# Varying a minibinder against the AcrEF/envCD operon repressor

The target was the AcrEF/envCD operon repressor from Actinomycetes.

Target sequence: MRSTAPQDAGEPQDRRERRRNATRERLLAAALELFAAHGYAATTYEHIAERADVGRQTAFNHFRRKEDFVTAWVQQRHERLDQHEAADALGAERPAVESLADELRALAELNEQDYALARELHDGGVLHTAFSLGAATPRAILAAVTRGQRRGEIRRDLDPGTLADMIFDGYVTALSRWLRGEGAFSLTEALLTRLAVLADGFTVDSRGSSPS

Starting binder sequence: MPLSERLQEALRERFKKAGYTPEEAERFIDKYRDNAPAVVDALWEFAEEEGPDDGAEFIRWLMAQ

The predicted pose of the binder on its target:
């Protein structure tokens, strides 16, 4: 069990951790810039370390392989959802399905903003690998599903991890199709349509309603 | 990573429901203004262990730590 109380800023261990995190962020930013500018295949680990102004051994301590930068990029994007879900959980008044929709919308916006990079990583196959081997279903999606179950909005007879995984799998598949189609359709609309269909199967009102 | 405006507002509401003053809520927010992960991780750890509430139990639990 982790400590539940936040620690004070400014302690020596906190400063060292911040410096390490800052170095990690520089490396990740350098990698993403080079991937976008020159392509994933053409960018070497050495190019990334040099661009970040970080020694090779120090870079290796943060990222062991080039593929690990892509996994970190995916995870970073998922972490952006955390505060959105935390605010909704503390608010207690928003339906869980609305939180899920907003989280998917946020992911769609990130992919639209970063289209060239997402397309490059998809075409090289490394994005698929990152979803399969490195990036778990976002904690924010699992939290929203779990909250919905606790509040009676989402059916309780199914494992919340399974439901969250189904939602995320729909996102990964829709994203892959969107990238293969060169962005020819609205990713947001595709994600929300998929969520709406799944919600017919997991919301309490949908399961208990008379035929409409 | 700073606390978002939306999360700050949610925290203020929950501090109020838990019986704390606005000044107590602002002190907490100021202390963690640049450390959103600590607040998020605490919330999810509490929710995992304690089950449903309206958020007031989380604030009281957090402040008792």
């Amino acid at each position: 069990m982790r400590s539940t109380a936040p620690q004070d800023a400014g302690e020596p261990q906190d400063r060292r951790e911040r410096r390490r995190n800052a170095t990690r962020e520089r490396l990740l930013a350098a990698a993403l810039e080079l991937f976008a500018a020159h392509g994933y295949a053409a960018t070497t680990y050495e190019h990334i370390a040099e661009r970040a102004d970080v020694g090779r051994q120090t870079a290796f301590n943060h990222f062991r392989r080039k593929e690990d930068f892509v996994t970190a990029w995916v995870q970073q994007r998922h972490e952006r959802l955390d505060q959105h879900e935390a605010a909704d959980a503390l608010g207690a008044e928003r339906p869980a399905v609305e939180s899920l929709a907003d989280e998917l919308r946020a992911l769609a916006e990130l992919n639209e903003q970063d289209y060239a990079l997402a397309r490059e990583l998809h075409d090289g196959g490394v994005l698929h690998t990152a979803f399969s081997l490195g990036a778990a279903t976002p904690r924010a999606i699992l939290a929203a599903v779990t909250r919905g179950q606790r509040r009676g909005e989402i059916r309780r007879d199914l494992d919340p991890g399974t439901l969250a995984d189904m939602i995320f799998d729909g996102y990964v598949t829709a994203l892959s199709r969107w990238l293969r189609g060169e962005g020819a359709f609205s990713l947001t609309e595709a994600l929300l349509t998929r969520l709406a269909v799944l919600a017919d199967g997991f919301t309490v009102d949908s399961r208990g309603s008379s035929p409409s | 990573m700073p606390l978002s405006e939306r999360l700050q507002e949610a925290l203020r509401e929950r501090f109020k429901k838990a019986g704390y003053t606005p000044e107590e809520a602002e002190r907490f927010i100021d202390k963690y203004r640049d450390n959103a992960p600590a607040v998020v991780d605490a919330l999810w750890e509490f929710a995992e262990e304690e089950g449903p509430d309206d958020g007031a139990e989380f604030i009281r639990w957090l402040m008792a730590q």

Nothing was measured at the bench; all structures and effects on binding were predicted by computation.

## Binder helix 3 and the N-terminus

The first trial made V40K in binder helix 3, where Val40 rested against the target's Asp82 and Gln83. On a first computed look, the mutation seemed to hurt binding badly. The variant could not be placed reliably on the target, so its contacts were unknown. A long, charged lysine probably fitted poorly where a compact valine had lain against the target helix. The starting design remained the parent, meaning the best design so far and the basis for the next trial.

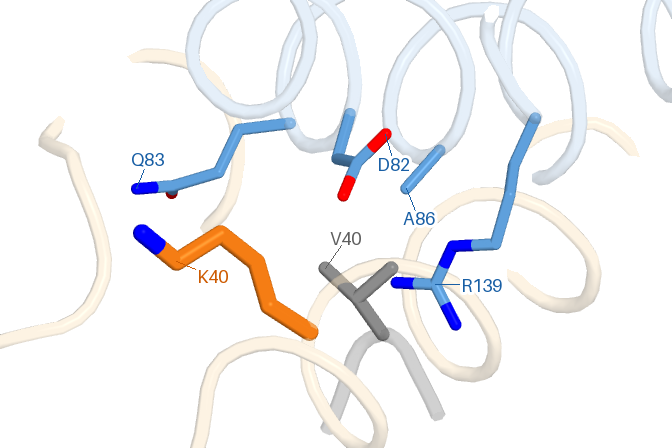
V40K, with the variant laid onto the parent's pose, showing the old side chain in gray, the new one in orange and target Asp82, Gln83, Ala86 and Arg139 in blue. Each close-up shows one of several predicted models, with close polar atoms joined by dashes; the text counts only contacts that most of the models share.

Trial 2 made A47E further along helix 3, where Ala47 had a backbone hydrogen bond with target Arg150. The mutation raised the predicted affinity greatly. Glu47 kept that bond and added a salt bridge to target Arg147. Elsewhere, binder Met1, Val40 and Pro52 gained contacts with target Arg80, Ala86 and Arg147, respectively, while binder Arg6 lost its salt bridge to target Asp88. The likely reason for the gain was that a negative side chain complemented a patch of positive arginines. This variant became the parent.

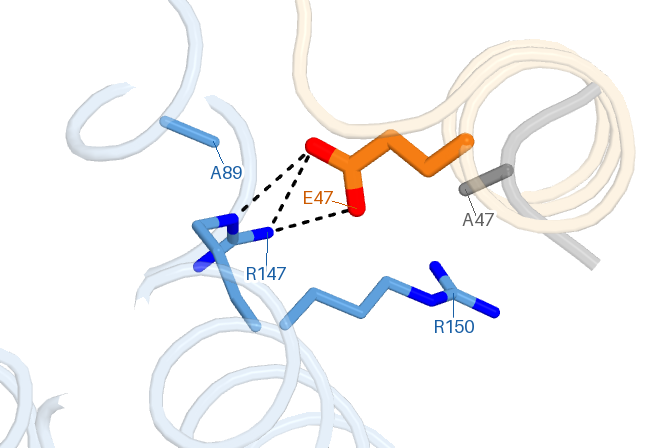
A47E beside target Ala89, Arg147 and Arg150.

Trial 3 combined M1S and E47L. Binder Met1 had leaned on target Arg80, and Glu47 had engaged target Arg147 and Arg150. Carrying both mutations, the binder formed a weaker modelled interaction than the parent did. Ser1 found no lasting partner, and Leu47 kept the backbone bond but could not form the salt bridge. Losing that charge pair was a plausible cause, although the loss of the methionine could also have mattered.

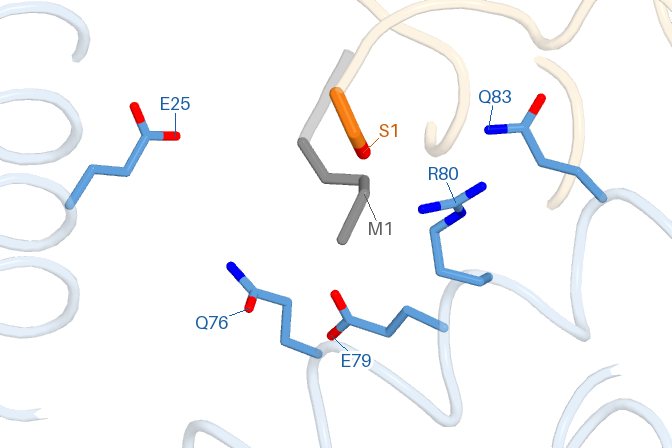
M1S near target Gln76, Glu79 and Arg80.

Trial 4 paired V40H with E47L. In the parent, Val40 touched target Asp82, Gln83 and Ala86, while Glu47 bridged to target Arg147. Following these mutations, the complex was predicted to be far less stable. His40 no longer reached Ala86, Leu47 only grazed target Arg150, and binder helix 1 lost contacts with target Gln83, His84 and Ala87. The drop exceeded that in trial 3, hinting that a bulky ring at position 40 disturbed the fit, but histidine was never tested alone.

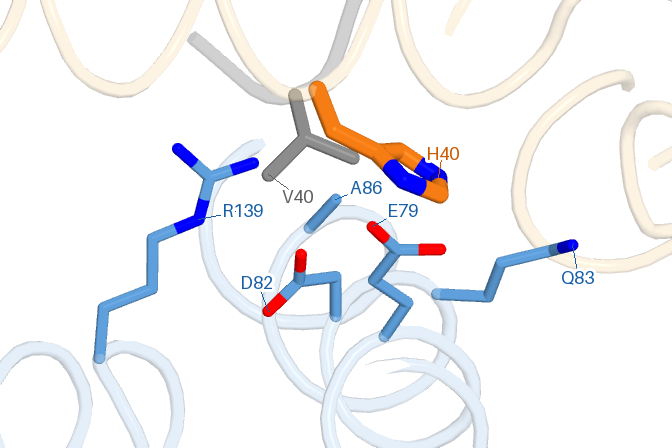
V40H facing target Asp82, Gln83 and Ala86.

Trial 5 made W44R together with E47L. Binder Trp44 lay across target Asp82, Arg139, Ala140 and Ala143, one helical turn from the Glu47 salt bridge. The resulting complex showed severely impaired binding in the prediction. Arg44 formed a salt bridge with Asp82 but also sat near the like-charged Arg139 and left both alanines, while Leu47 had no steady contact. A new salt bridge need not be a net gain: here repulsion, lost packing and the missing glutamate may have outweighed it.

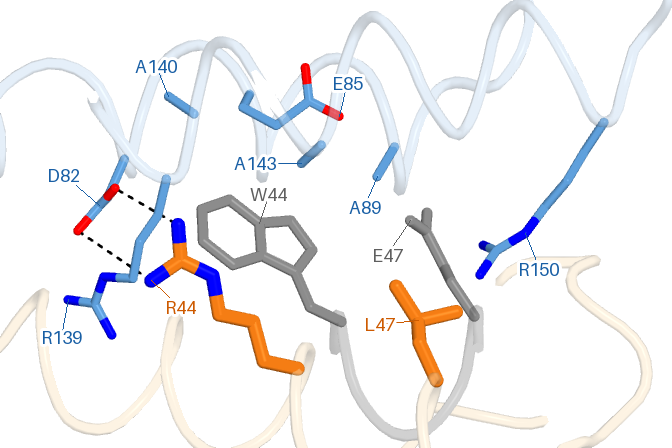
W44R and E47L with target Asp82, Arg139, Ala143 and Arg150.

Trial 6 combined W44R with E47Q, again replacing the ring on target Arg139 and the acid paired with target Arg147. This variant was predicted to be a much weaker binder than the parent. Arg44 once more met both Asp82 and Arg139 on the target, and Gln47 merely brushed target Ala89. Glutamine has roughly the shape of glutamate without its charge, so polarity at position 47 was apparently not enough, at least alongside Arg44. The A47E design remained the parent.

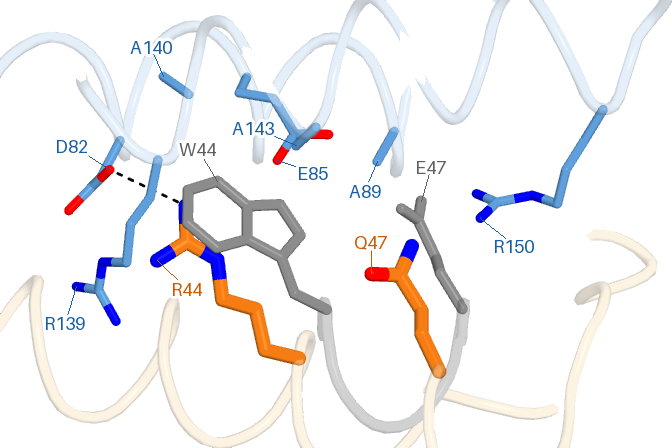
W44R and E47Q with target Asp82, Ala89, Arg139 and Arg150.

## Binder helices 1 and 4, around target His84 and Leu90

Trial 7 made F58I in binder helix 4, where Phe58 lay against target Leu90. The mutation seemed about neutral for computed binding. Ile58 scarcely reached Leu90, and a few other contacts lapsed, while binder Trp44 gained a hydrogen bond to target Glu85. The aromatic ring appeared dispensable when another hydrophobic side chain took its place. With no advantage to carry forward, the parent kept Phe58.

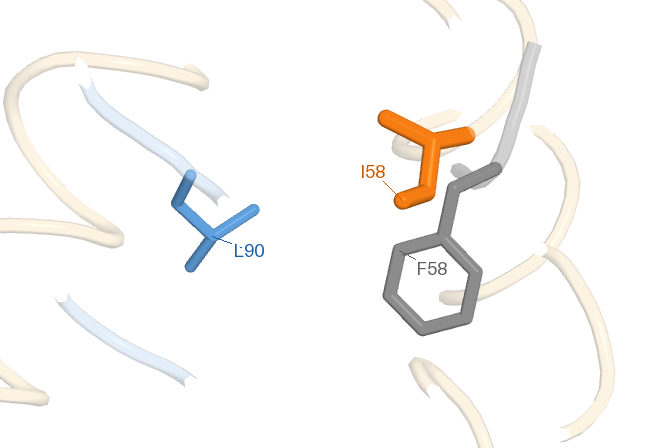
F58I next to target Leu90.

Trial 8 introduced R6E and P37N. Arg6, in binder helix 1, hydrogen-bonded to target His84 and lay against His84 and Ala87, whereas Pro37, in helix 3, had no regular target contact. Together the mutations raised the predicted affinity. Glu6 kept the same contacts, Asn37 lightly touched target Glu79, and binder Val40 lost contact with target Ala86. These changes did not explain the gain, and neither mutation could be credited alone. Both were carried into the new parent.

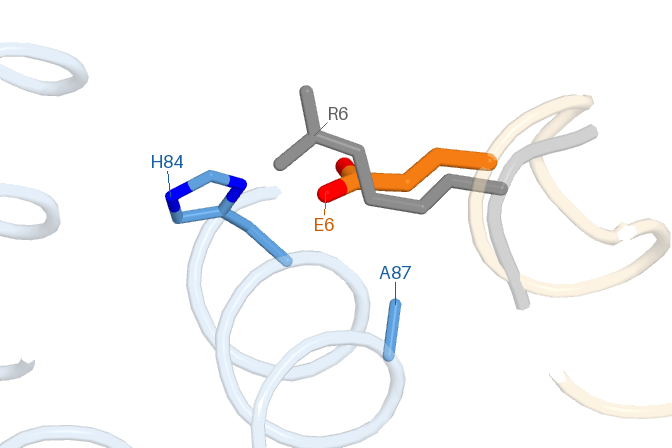
R6E against target His84 and Ala87.

Trial 9 made R14N in binder helix 1. Arg14 rested on target Leu90 and hydrogen-bonded to its backbone. With this mutation, the binder was expected to hold the target more strongly than the parent did. Asn14 preserved the hydrogen bond, although both it and binder Leu11 now lacked close packing with Leu90. A short amide may have supplied the bond at less cost than immobilizing a flexible arginine, but the contacts alone gave no clear reason. This variant became the parent.

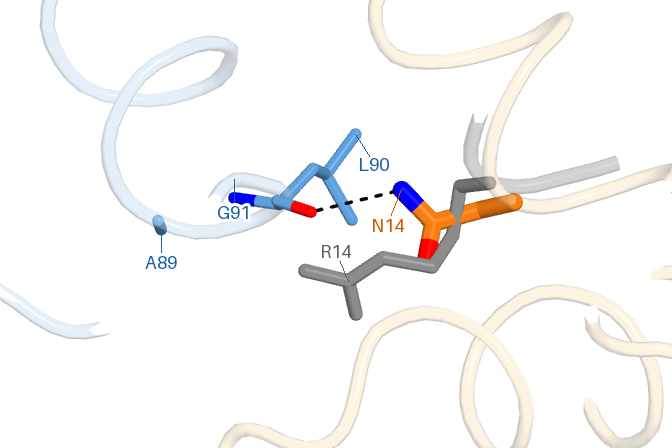
R14N alongside target Ala89, Leu90 and Gly91.

Trial 10 made L11Y, replacing a helix 1 leucine that by now only skimmed target Leu90. After this mutation, the modelled complex was less stable. Tyr11 did settle against Leu90, so the added contact could not account for the result. The larger ring may have fitted poorly among the binder's own helices, a cost that target contacts would not reveal. Leu11 was retained.

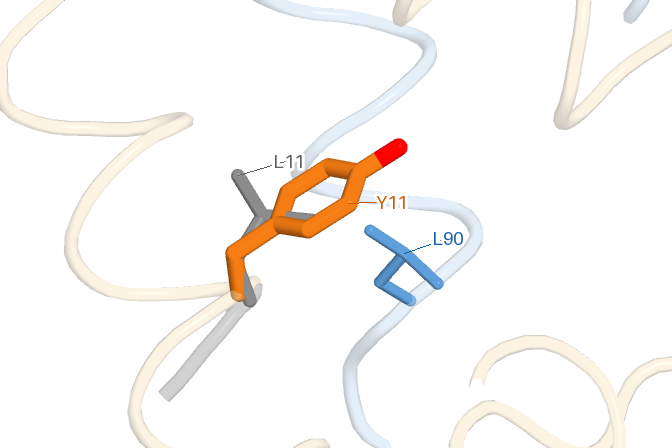
L11Y beside target Leu90.

Trial 11 combined M1K and E6F. In this parent, Met1 lay along target Gln76, Glu79 and Arg80, while Glu6 hydrogen-bonded to target His84 and touched Ala87. The complex then showed greatly impaired predicted binding. Lys1 made only glancing contact with Glu79, as did Phe6 with Ala87, although binder Glu48 gained a backbone hydrogen bond with target Arg150. Phenylalanine has no polar group to offer His84, and lysine is a poor substitute for nonpolar methionine, so either mutation might have loosened this end of the interface. Neither was kept.

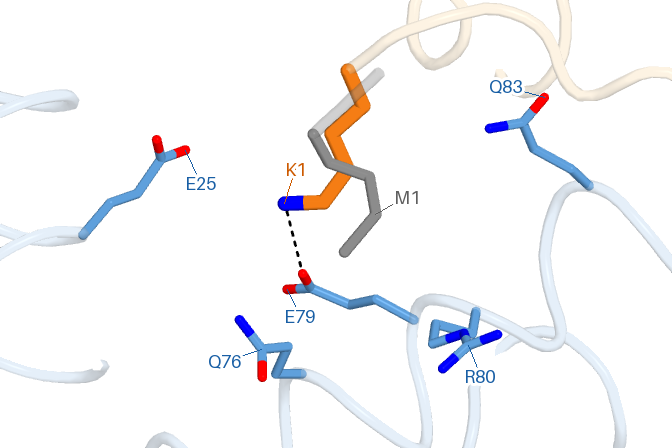
M1K near target Gln76, Glu79 and Arg80.

## The target's Arg139 to Arg150 face and its neighbors

Trial 12 made W44Q, removing the binder ring that covered target Asp82, Arg139, Ala140 and Ala143. The variant was essentially no different from the parent in predicted binding. Gln44 gave up that packing and hydrogen-bonded to Arg139 instead. A polar contact apparently could stand in for the ring on this partly charged surface, suggesting that a residue with broad contacts is not always essential. The parent kept Trp44.

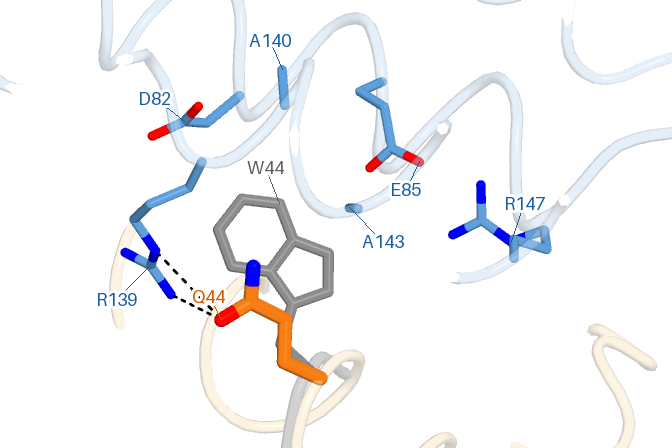
W44Q among target Asp82, Arg139, Ala140 and Ala143.

Trial 13 joined A10Q with E47K. Binder Ala10 nestled against target Ala87 and Leu90, and Glu47 still engaged target Arg147 and Arg150. The pair appeared to hurt binding in the model. Gln10 kept the alanine's contacts and reached target Gly91, hydrogen-bonding to its backbone, while Lys47 only brushed target Ala89 and Arg150. Reversing the charge beside the arginines was the likelier cause, though the effect of Gln10 could not be separated. Both mutations were dropped.

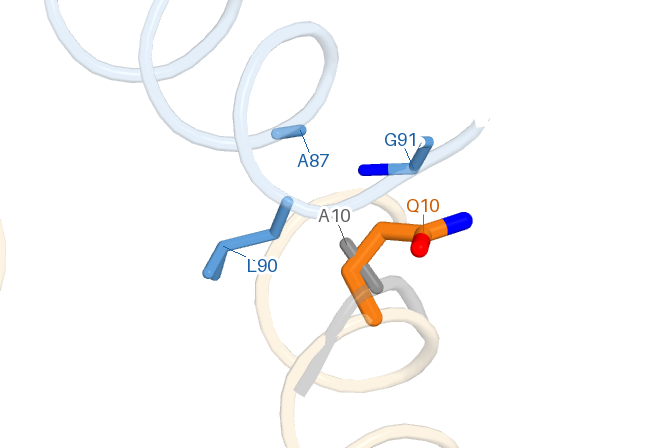
A10Q facing target Ala87, Leu90 and Gly91.

Trial 14 made L43V and F58R. Binder Leu43 contacted target Ala86 and Leu90, and binder Phe58 also met Leu90. These mutations lowered the computed affinity. Val43 retained both partners, while Arg58 lay against target Ala89 and Leu90 and brought its positive charge close to target Arg150. Repulsion there, or poorer filling by the smaller valine, may have outweighed the packing gained at binder Leu11, Asn14 and Val40. The parent was unchanged.

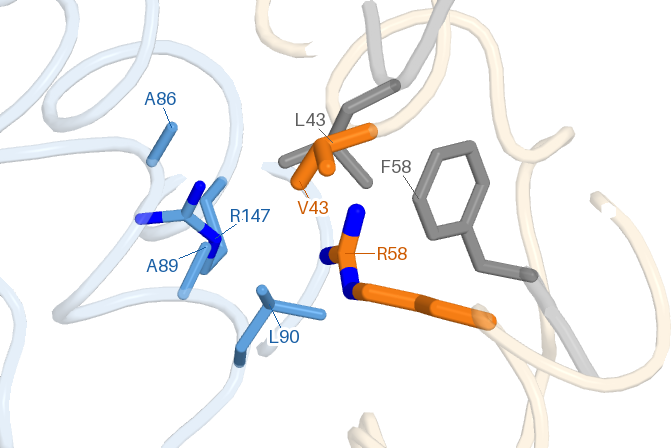
L43V and F58R around target Ala86, Ala89 and Leu90.

Trial 15 made W44Y, again changing the tryptophan that spanned target Asp82, Arg139, Ala140 and Ala143. Carrying tyrosine, the binder formed a predicted interaction that roughly matched the parent's. Tyr44 stayed against Arg139 and Ala143 and hydrogen-bonded to target Glu85, while binder Asn37 gained a hydrogen bond to target Glu79. As with glutamine, polar contacts seemed to compensate for reduced packing. Trp44 stayed in the parent.

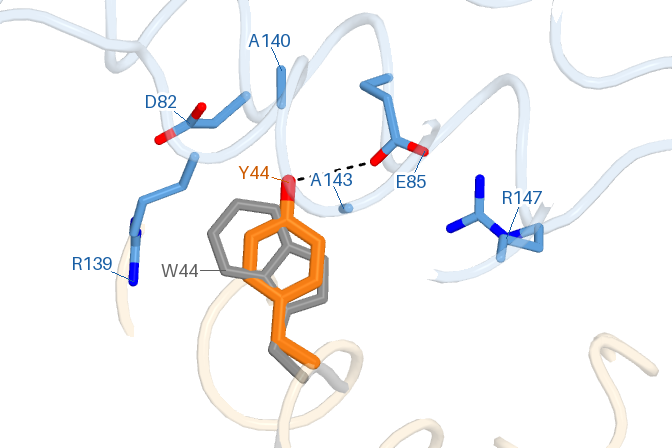
W44Y among target Glu85, Arg139 and Ala143.

Trial 16 made E47I alone, replacing the glutamate that had a salt bridge to target Arg147 and a backbone bond with target Arg150. The variant was predicted to be a weaker binder than the parent. Ile47 hardly reached Arg150, and binder Trp44 lost contact with target Asp82 and Ala140. Binder Asp53 picked up a salt bridge to Arg147, evidently without making up the difference. Read with trial 2, this single mutation supported the inference that an acid mattered at position 47 specifically. Glu47 was retained.

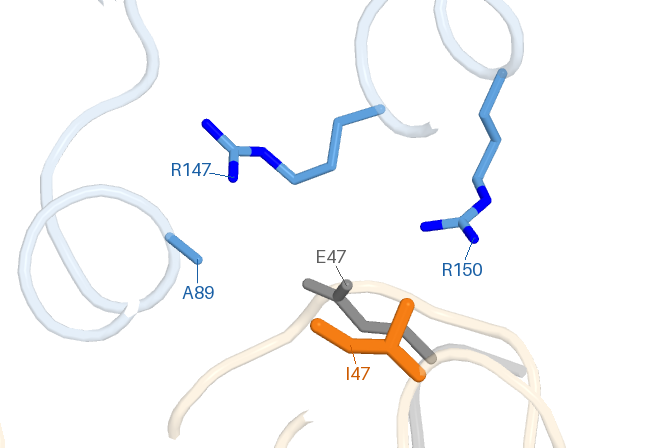
E47I beside target Ala89, Arg147 and Arg150.

Trial 17 made G51W in the binder loop after helix 3, where Gly51 had no persistent target contact. By the model's estimate, the mutation hurt binding. Trp51 only grazed target Arg150, and binder Glu47 lost its backbone hydrogen bond with that residue. Glycine allows backbone turns that other residues resist, so tryptophan may have distorted the loop and the adjoining helix end. The mutation was not kept.

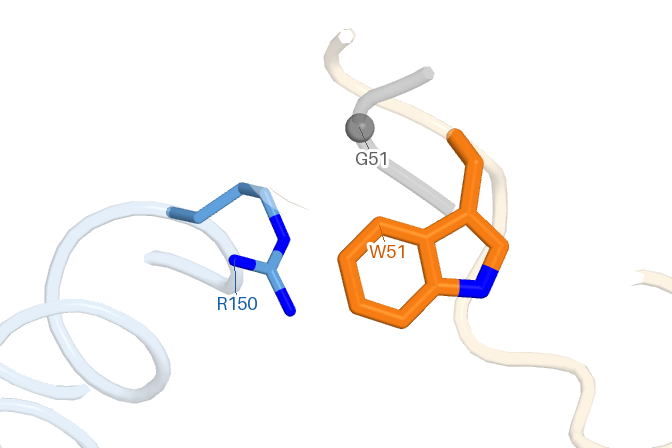
G51W near target Arg150, with the old binder laid onto the new pose.

## The interface as a whole

The best design overall came from trial 9. It carried R6E, R14N, P37N and A47E, and was predicted to bind far better than the starting design, with a confidently modelled interface.

Final binder sequence: MPLSEELQEALRENFKKAGYTPEEAERFIDKYRDNANAVVDALWEFEEEEGPDDGAEFIRWLMAQ

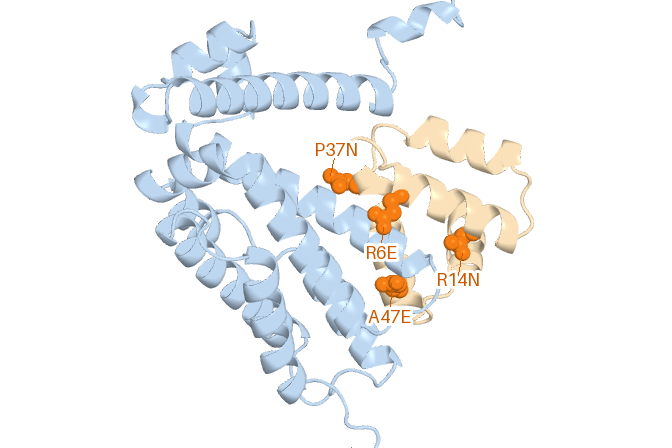
The final complex, with the target in pale blue, the binder in pale orange and the side chains that differed from the start as orange spheres.

The predictions most clearly favored glutamate at binder position 47, opposite target Arg147 and Arg150. Binder Asp41, never varied, formed another salt bridge with target Arg139. Along the target helix from Asp82 to Leu90, the interface rested on nonpolar binder residues: Leu7, Ala10, Ala36, Val40, Leu43 and Phe58, the last replaceable by isoleucine. Asparagine was preferred to arginine at binder position 14, and Glu6 and Asn37 were favored as a pair. Position 44 accepted tryptophan, tyrosine or glutamine, all uncharged.

The predictions disfavored lysine at binder position 40, tyrosine at 11, tryptophan in place of Gly51 and removal of the acid at 47. Combined mutations gave less direct warnings against histidine at 40, against giving up the Met1 and Glu6 contacts together, and against positive charge at 44, 47 or 58, near the target's arginines.